# Fitting a minibinder to a very-short-patch-repair endonuclease

How can one small protein suit a surface that mixes oily side chains, exposed backbone and positive charge? Each calls for different chemistry, and a polar group buried without a partner carries a cost. This site on the very-short-patch-repair endonuclease from Prevotellaceae presents all three to a 74-residue, two-helix minibinder. All structures and binding changes here are computed predictions, not observations.

Target sequence, possibly a single domain: MLPTRISNLIYSKEQRQQLRKEATPAERILWRHLQKRQVEGLKFRRQHGISLYVLDFYCPEIKLCIEADGAVHDTPEAREHDLERTRLLESNGIKVIRFRNEEIENNIEDVIQVIRKVARDRLAHAGIHPEKP

Starting binder: PLTPEQKRRERIIKILARIIEILLRILAIVEKKRSEADIRDSEKDQKLAKKYAKIADKLRRRIFKLLRIIKKLQ

Co-folded model of the target and the binder:
């Protein structure tokens, strides 16, 4: 029998990402708006690794993770992996906000406004002044 | 009861899972070293952080390749 951690990885989004050669349309759209410090002067990284997990977009300065999420995971293993991942991120003070692919593709301006508000709130709480582009 | 072929596949899966556990431990060490180099932030440390990031990416790709093999054997 496989260890639970390894069994859950088989069904993880990180495994699916390894099979893809290109970013999804939603990931490309979101990156176009996050790159080059366009949001509050903050630098975001793509595909940031932490432990065995990979974050879609991550800003270290404010510990903000942004994820483009397509479908609800259907297996118990995928759900358990997501719960373990969430616990690790929260224990490290990382906030995760998720947007459905359809929201990003169809309503990117609204998505970016939400991201700006979350980013402003976290900057104000930490006493950090945003760096302007 | 398991057929001889099923027993062989289970044994191979167990070996691959052990390799994955080892690679995960190495990955954690490499990512810790990258983080330490990021904090120090000298020119030498910036090059070192890039090196560790590349090694971590290779380790992740290898782990997920082994996971694909396990999935096929199941």
């Amino acid at each position: 029998m496989l260890p639970t951690r390894i069994s859950n990885l088989i069904y993880s989004k990180e495994q699916r990402q390894q099979l893809r050669k290109e970013a999804t349309p939603a990931e490309r759209i979101l990156w176009r708006h996050l790159q080059k410090r366009q949001v509050e002067g903050l630098k975001f990284r793509r595909q940031h690794g932490i432990s065995l997990y990979v974050l879609d977009f991550y800003c270290p300065e404010i510990k903000l993770c942004i994820e483009a999420d397509g479908a609800v995971h259907d297996t118990p293993e995928a759900r358990e992996h997501d719960l373990e991942r969430t616990r690790l991120l929260e224990s490290n003070g990382i906030k995760v906000i998720r947007f459905r692919n359809e929201e990003i593709e169809n309503n990117i301006e609204d998505v970016i406004q939400v991201i700006r508000k979350v980013a402003r709130d976290r900057l104000a709480h930490a006493g950090i002044h945003p760096e302007k582009p | 009861p398991l057929t001889p072929e099923q027993k062989r596949r289970e044994r191979i899966i167990k070996i691959l899972a052990r390799i994955i556990e080892i690679l995960l431990r190495i990955l954690a060490i490499v990512e810790k070293k990258r983080s330490e180099a990021d904090i120090r932030d000298s020119e030498k440390d910036q090059k070192l952080a890039k090196k560790y990031a590349k090694i971590a990416d290779k380790l992740r790709r290898r782990i997920f390749k082994l996971l694909r093999i396990i999935k096929k054997l199941q």

Each step mutates the current lead, the best binder so far, and is judged against it. Mutations carry forward only when they produce a new lead.

## 1. Leu27Pro and Ile70Val

Binder Leu27 in helix 1 grazes target Ser51, while binder Ile70 in helix 2 grazes target Leu2 and Ile10. Is binding diminished in the Leu27Pro, Ile70Val variant?

Yes, it is predicted to be diminished. No reliable bound structure emerges. Proline may disrupt the helix, though the two mutations are not tested separately.

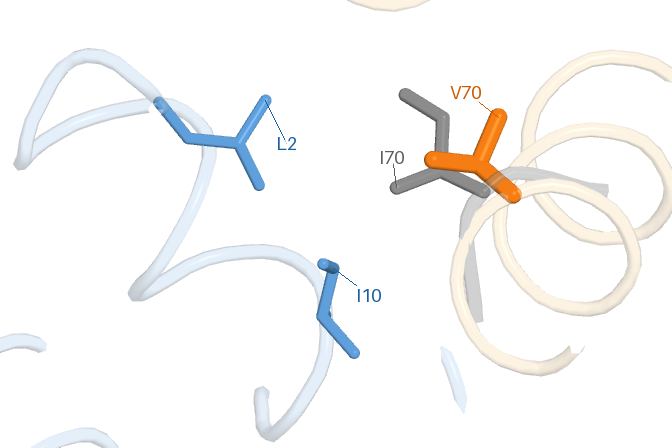
Ile70Val beside target Leu2 and Ile10, with the old side chain gray, the new one orange and target residues blue. Each close-up shows one of several predicted models, with close polar atoms joined by dashes; the description keeps to bonds found in a majority of the models.

## 2. Leu24Tyr

Binder Leu24 in helix 1 lightly touches target Arg5, Leu9 and Leu52. Does Leu24Tyr favour binding or disfavour it?

The prediction is that it disfavours binding. The binder's placement becomes uncertain, perhaps because the aromatic ring needs more room than leucine does.

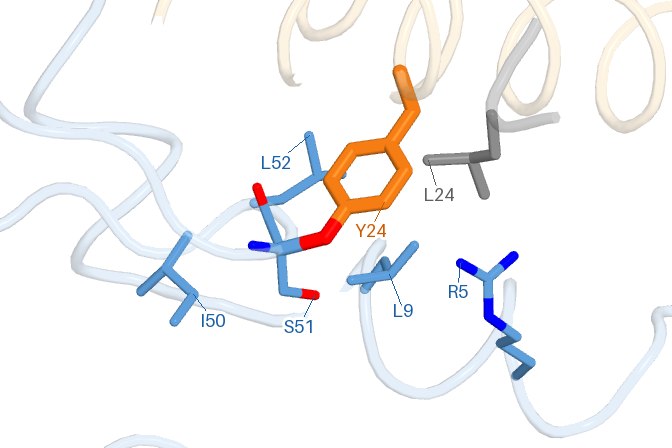
Leu24Tyr among target Arg5, Leu9 and Leu52.

## 3. Arg61His

Binder Arg61 in helix 2 just reaches target Gln18. Should I expect Arg61His to boost binding?

No, expect little change. The arginine probably contributes little, although the variant's contacts cannot be assigned with confidence.

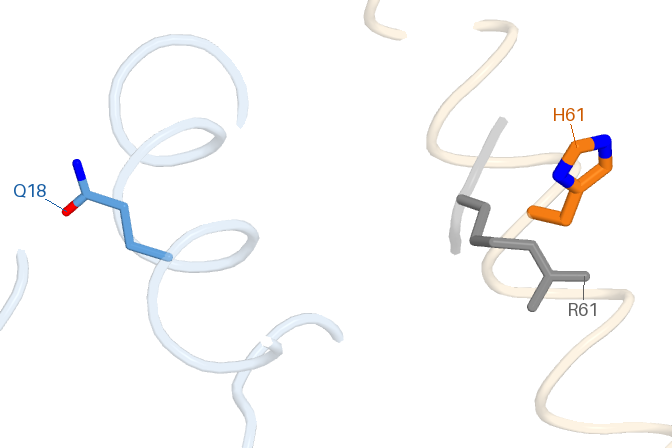
Arg61His beside target Gln18.

## 4. Arg34Gly and Arg60Glu

Binder Arg34 in helix 1 hydrogen-bonds to the backbone of target Gly49, against which binder Arg60 packs from helix 2. Is binding diminished by Arg34Gly with Arg60Glu?

Yes, computed binding falls, with no dependable docking arrangement. Glycine may loosen the helix, or glutamate may suit the target backbone poorly because it cannot donate hydrogen bonds as arginine does.

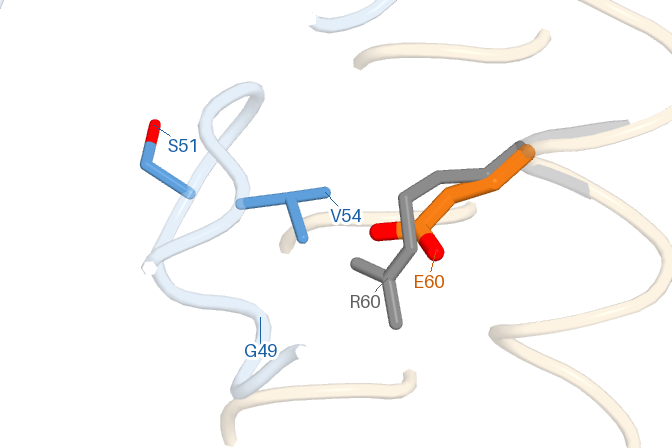
Arg60Glu near target Gly49, Ser51 and Val54.

## 5. Ile70Phe

Binder Ile70 skims target Leu2 and Ile10. Does Ile70Phe favour binding or disfavour it?

Neither, it seems from the prediction. The ring rests on target Ile6, while binder Glu21 loses its packing there, so one contact may simply replace another.

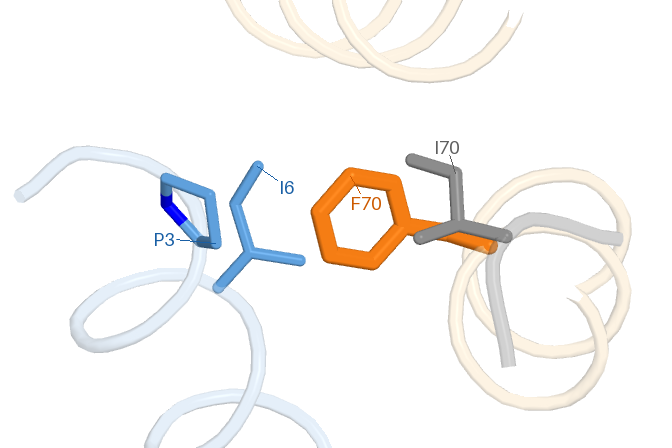
Ile70Phe with target Pro3 and Ile6.

## 6. Glu31Met

Binder Glu31 in helix 1 hydrogen-bonds to the backbone of target Ser51. Should I expect Glu31Met to boost binding?

No, expect a decline. The bound geometry is unresolved, but methionine is probably a poor substitute for a carboxylate that accepts a backbone hydrogen bond.

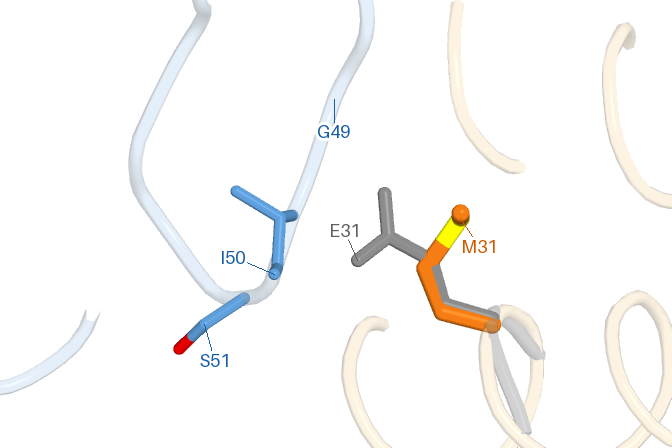
Glu31Met beside target Gly49, Ile50 and Ser51.

## 7. Phe64Arg

Binder Phe64 in helix 2 lies against target Glu14, Gln15 and Gln18. Is binding diminished in the Phe64Arg variant?

No, predicted binding is enhanced, and this variant becomes the current lead. The arginine only brushes target Leu19 and Leu52, contacts that do not explain the gain.

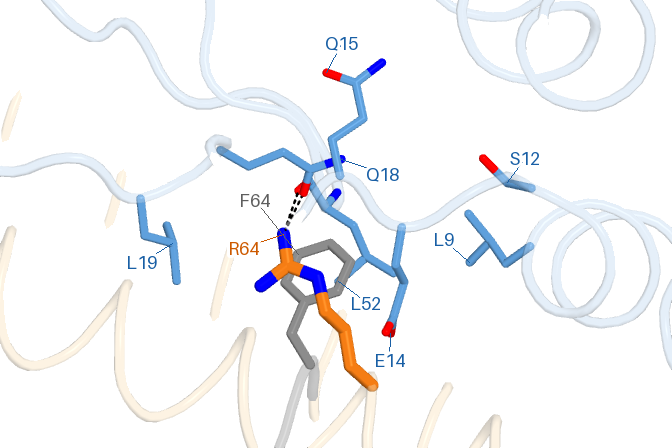
Phe64Arg among target Glu14, Gln15, Gln18, Leu19 and Leu52.

## 8. Ser35Asp

Binder Ser35 in helix 1 hydrogen-bonds to target Arg45. Does Ser35Asp favour binding or disfavour it?

It strongly favours modelled binding, and joins Phe64Arg in the current lead. The aspartate sits against target Pro60, while binder Arg34 packs against target His48 and hydrogen-bonds to both that residue and the target's Gly49 backbone. Negative charge plausibly suits this basic neighbourhood, although the aspartate shows no salt bridge itself.

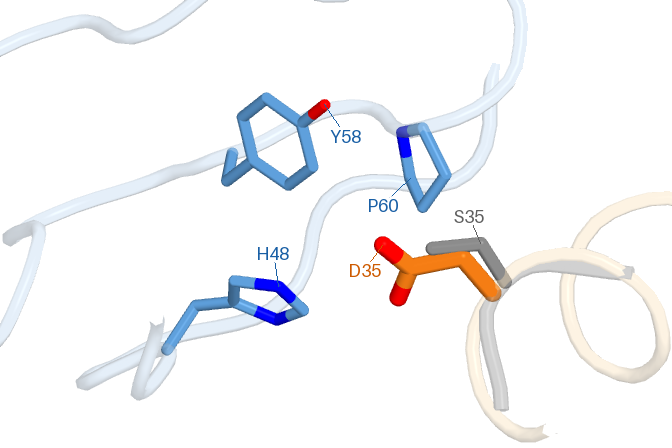
Ser35Asp near target His48, Tyr58 and Pro60.

## 9. Asp35Ser and Lys71Phe

Binder Asp35 contacts target Pro60, and binder Lys71 in helix 2 leans on target Ile10. Should I expect Asp35Ser with Lys71Phe to boost binding?

No, expect a steep decline. The phenylalanine covers target Ile10 and Tyr11, but the serine scarcely reaches target Pro60. Binder Arg34 loses its hydrogen bonds and lies near the like charge of target Arg45. Given step 8, losing the aspartate is the likelier cause.

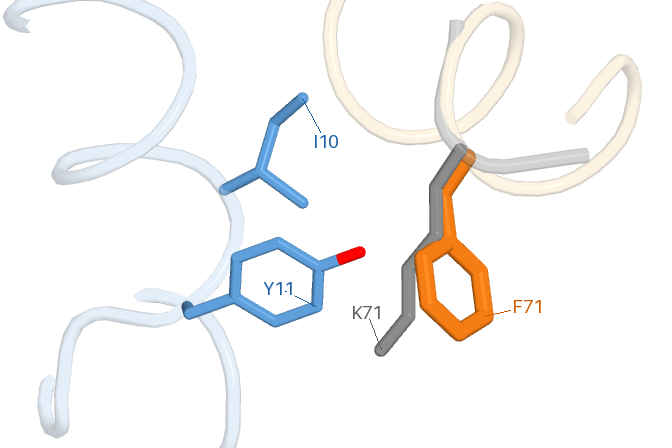
Lys71Phe beside target Ile10 and Tyr11.

## 10. Asp35Leu and Ile39Asp

In helix 1, binder Asp35 and Ile39 both meet target Pro60, and the isoleucine also meets target Glu61. Is binding diminished by Asp35Leu with Ile39Asp?

Yes, the predicted loss is large. The leucine packs against target Arg45 and Pro60, but the new aspartate only grazes that arginine, and binder Leu27 and Glu31 lose their hold on target Ser51. Acidic and hydrophobic positions here are apparently not interchangeable, though either mutation could be responsible.

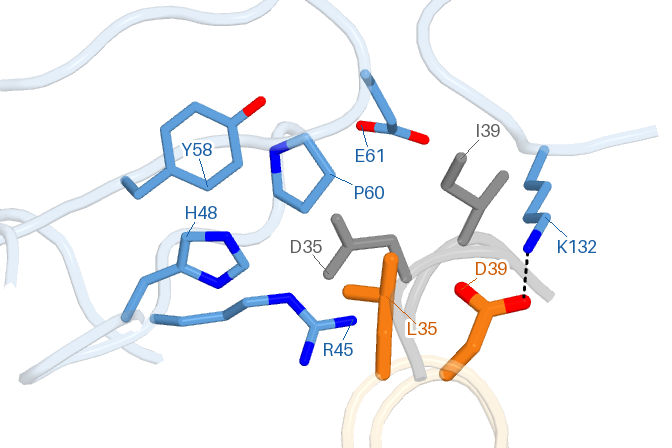
Asp35Leu and Ile39Asp near target Arg45, Pro60 and Glu61.

## 11. Asp38Tyr

Binder Asp38 in helix 1 forms a salt bridge with target Arg45. Does Asp38Tyr favour binding or disfavour it?

It heavily disfavours computed binding, and no convincing complex results. A bulky, neutral ring cannot keep the ion pair, which probably accounts for the loss.

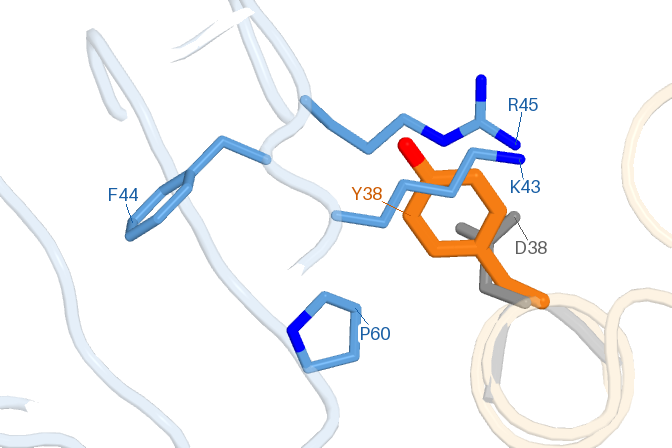
Asp38Tyr near target Lys43, Arg45 and Pro60.

## 12. Ala17Glu and Arg64Phe

Binder Ala17 in helix 1 brushes target Leu2, Pro3 and Ile6. In the current lead, binder Arg64 rests on target Gln15 and hydrogen-bonds to the target's Leu52 backbone. Should I expect Ala17Glu with Arg64Phe to boost binding?

No, expect much the same. The glutamate meets target Leu2, and the phenylalanine meets target Ile10, Lys13 and Leu52. Packing on target Ile6 passes from binder Ile20 and Glu21 to binder Leu67. Gains and losses may cancel, even though step 7 is reversed.

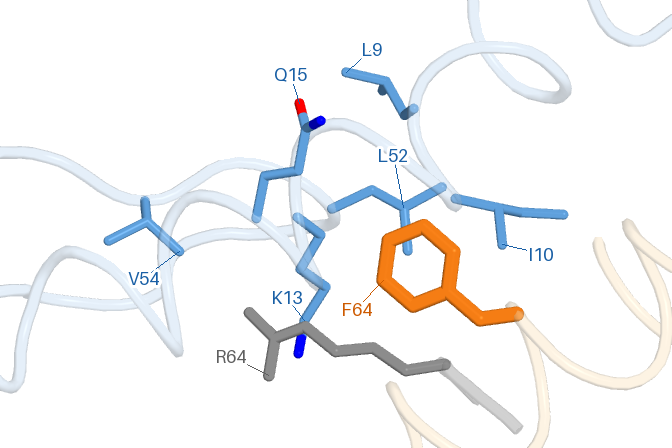
Arg64Phe among target Ile10, Lys13, Gln15 and Leu52.

## 13. Gln46Tyr

Binder Gln46 in helix 2 makes glancing contact with target Lys43. Is binding diminished in the Gln46Tyr variant?

Yes, modelled binding weakens. The ring only skims target Lys43 and Arg45, while binder Asp35 loses its packing against target Pro60. The added bulk may unsettle that patch.

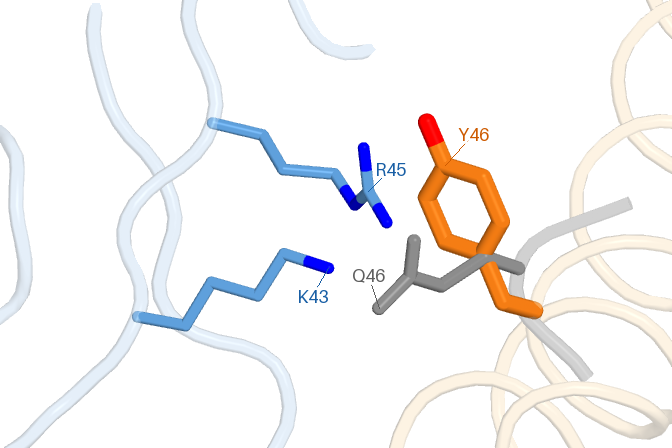
Gln46Tyr beside target Lys43 and Arg45.

## 14. Gln46Arg and Arg68His

Binder Gln46 grazes target Lys43, and binder Arg68, further along helix 2, grazes target Gln15 and Gln18. Does Gln46Arg with Arg68His favour binding or disfavour it?

Neither, as far as the prediction shows. The new residues make no lasting target contact, and binder Arg64 loses its hydrogen bond to the target's Leu52 backbone. These interactions seem to contribute little.

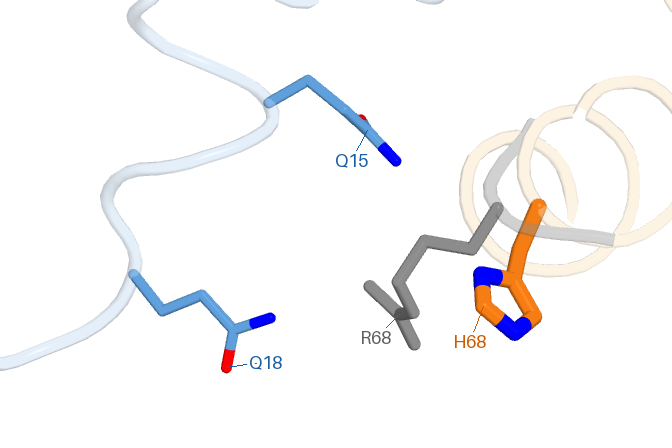
Arg68His near target Gln15 and Gln18.

## 15. Asp41Gly

Binder Asp41, in the loop between the helices, forms salt bridges with target Arg37 and Lys43 and packs against the lysine. Should I expect Asp41Gly to boost binding?

No, expect a sharp decline. The binder can no longer be placed reliably. Glycine removes the charge and may also make the loop too flexible.

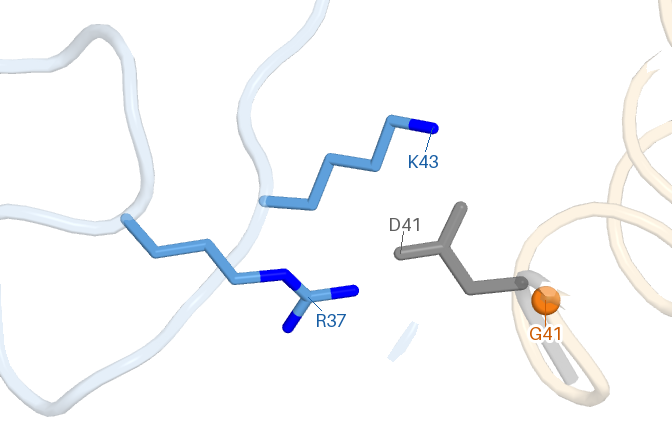
Asp41Gly beside target Arg37 and Lys43.

## 16. Arg34Gln and Lys44Glu

Binder Arg34 packs against target His48 and hydrogen-bonds to it and to the target's Gly49 backbone. Binder Lys44 in helix 2 has no consistent target partner. Is binding diminished by Arg34Gln with Lys44Glu?

No, it is predicted to be enhanced, and both mutations enter the current lead. The glutamine just touches target Arg45 and the glutamate finds no stable partner, so contacts do not explain the gain. Together they make the binder more negative, which may suit the target's basic patch.

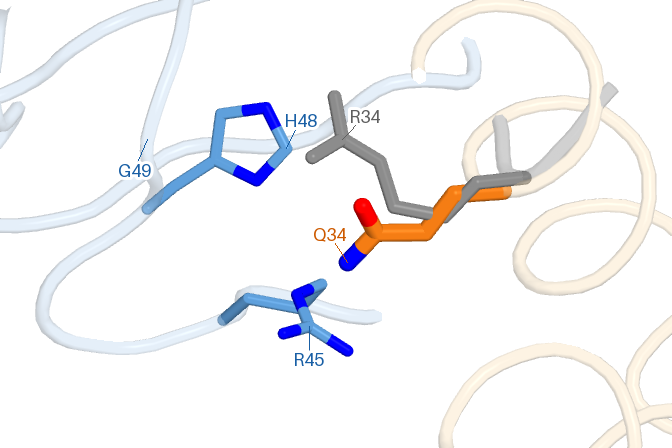
Arg34Gln near target Arg45, His48 and Gly49.

## 17. Ile13Tyr and Ile70Met

Binder Ile13 in helix 1 packs against target Leu2, and binder Ile70 now packs against target Leu2 and Ile10. Does Ile13Tyr with Ile70Met favour binding or disfavour it?

Neither, the prediction suggests. Both positions keep their partners and the methionine adds target Ile6, while binder Leu24 loses its packing against target Arg5. This hydrophobic patch seems to accept several shapes.

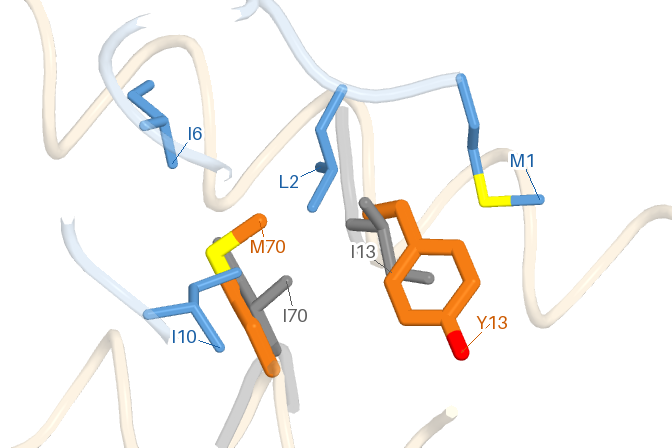
Ile13Tyr and Ile70Met around target Leu2, Ile6 and Ile10.

## What this target wants from a binder

The best design comes from step 16. It carries Arg34Gln, Ser35Asp, Lys44Glu and Phe64Arg, and is predicted to bind far better than the starting binder.

Final binder: PLTPEQKRRERIIKILARIIEILLRILAIVEKKQDEADIRDSEEDQKLAKKYAKIADKLRRRIRKLLRIIKKLQ

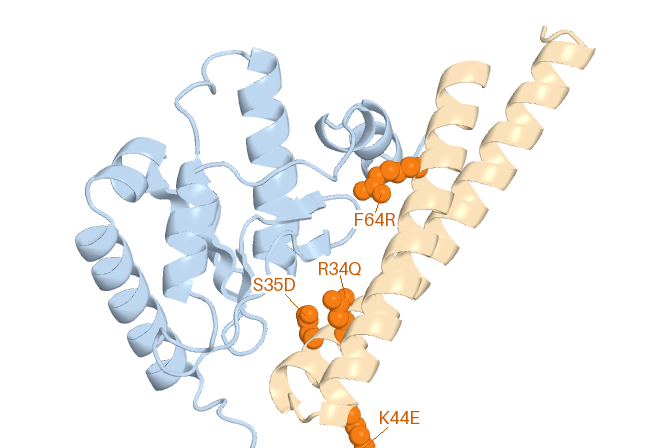
The final complex, with the target pale blue, the binder pale orange and the side chains that differ from the start as orange spheres.

Above all, the predictions favour acidic side chains around target Arg37, Lys43 and Arg45. Binder Asp38 and Asp41 supply the salt bridges, while binder Asp35 and the hydrophobic Ile39 sit against target Pro60. Binder Gln34 and Glu44 are favoured as a pair.

Along the target backbone, the predictions favour matched hydrogen-bond partners: binder Glu31 as an acceptor at target Ser51, and binder Arg60 as a donor at target Gly49 and Ser51. Nearby, binder Arg64 meets target Gln15 and Leu52, though phenylalanine does about as well there when accompanied by Ala17Glu.

Target Leu2, Ile6, Leu9 and Ile10 take hydrophobic cover from binder Ile13, Ile20, Leu24, Leu67 and Ile70, flanked by a salt bridge from binder Glu21 to target Arg5. The replacements tried at binder positions 13 and 70 bring no predicted gain.

On the binder, the predictions argue against removing the carboxylates at 31, 35, 38 or 41, and against tyrosine at 24 or 46. Less certainly, since the evidence comes from paired mutations, they also discourage proline or glycine within helix 1 and acidic residues at 39 or 60.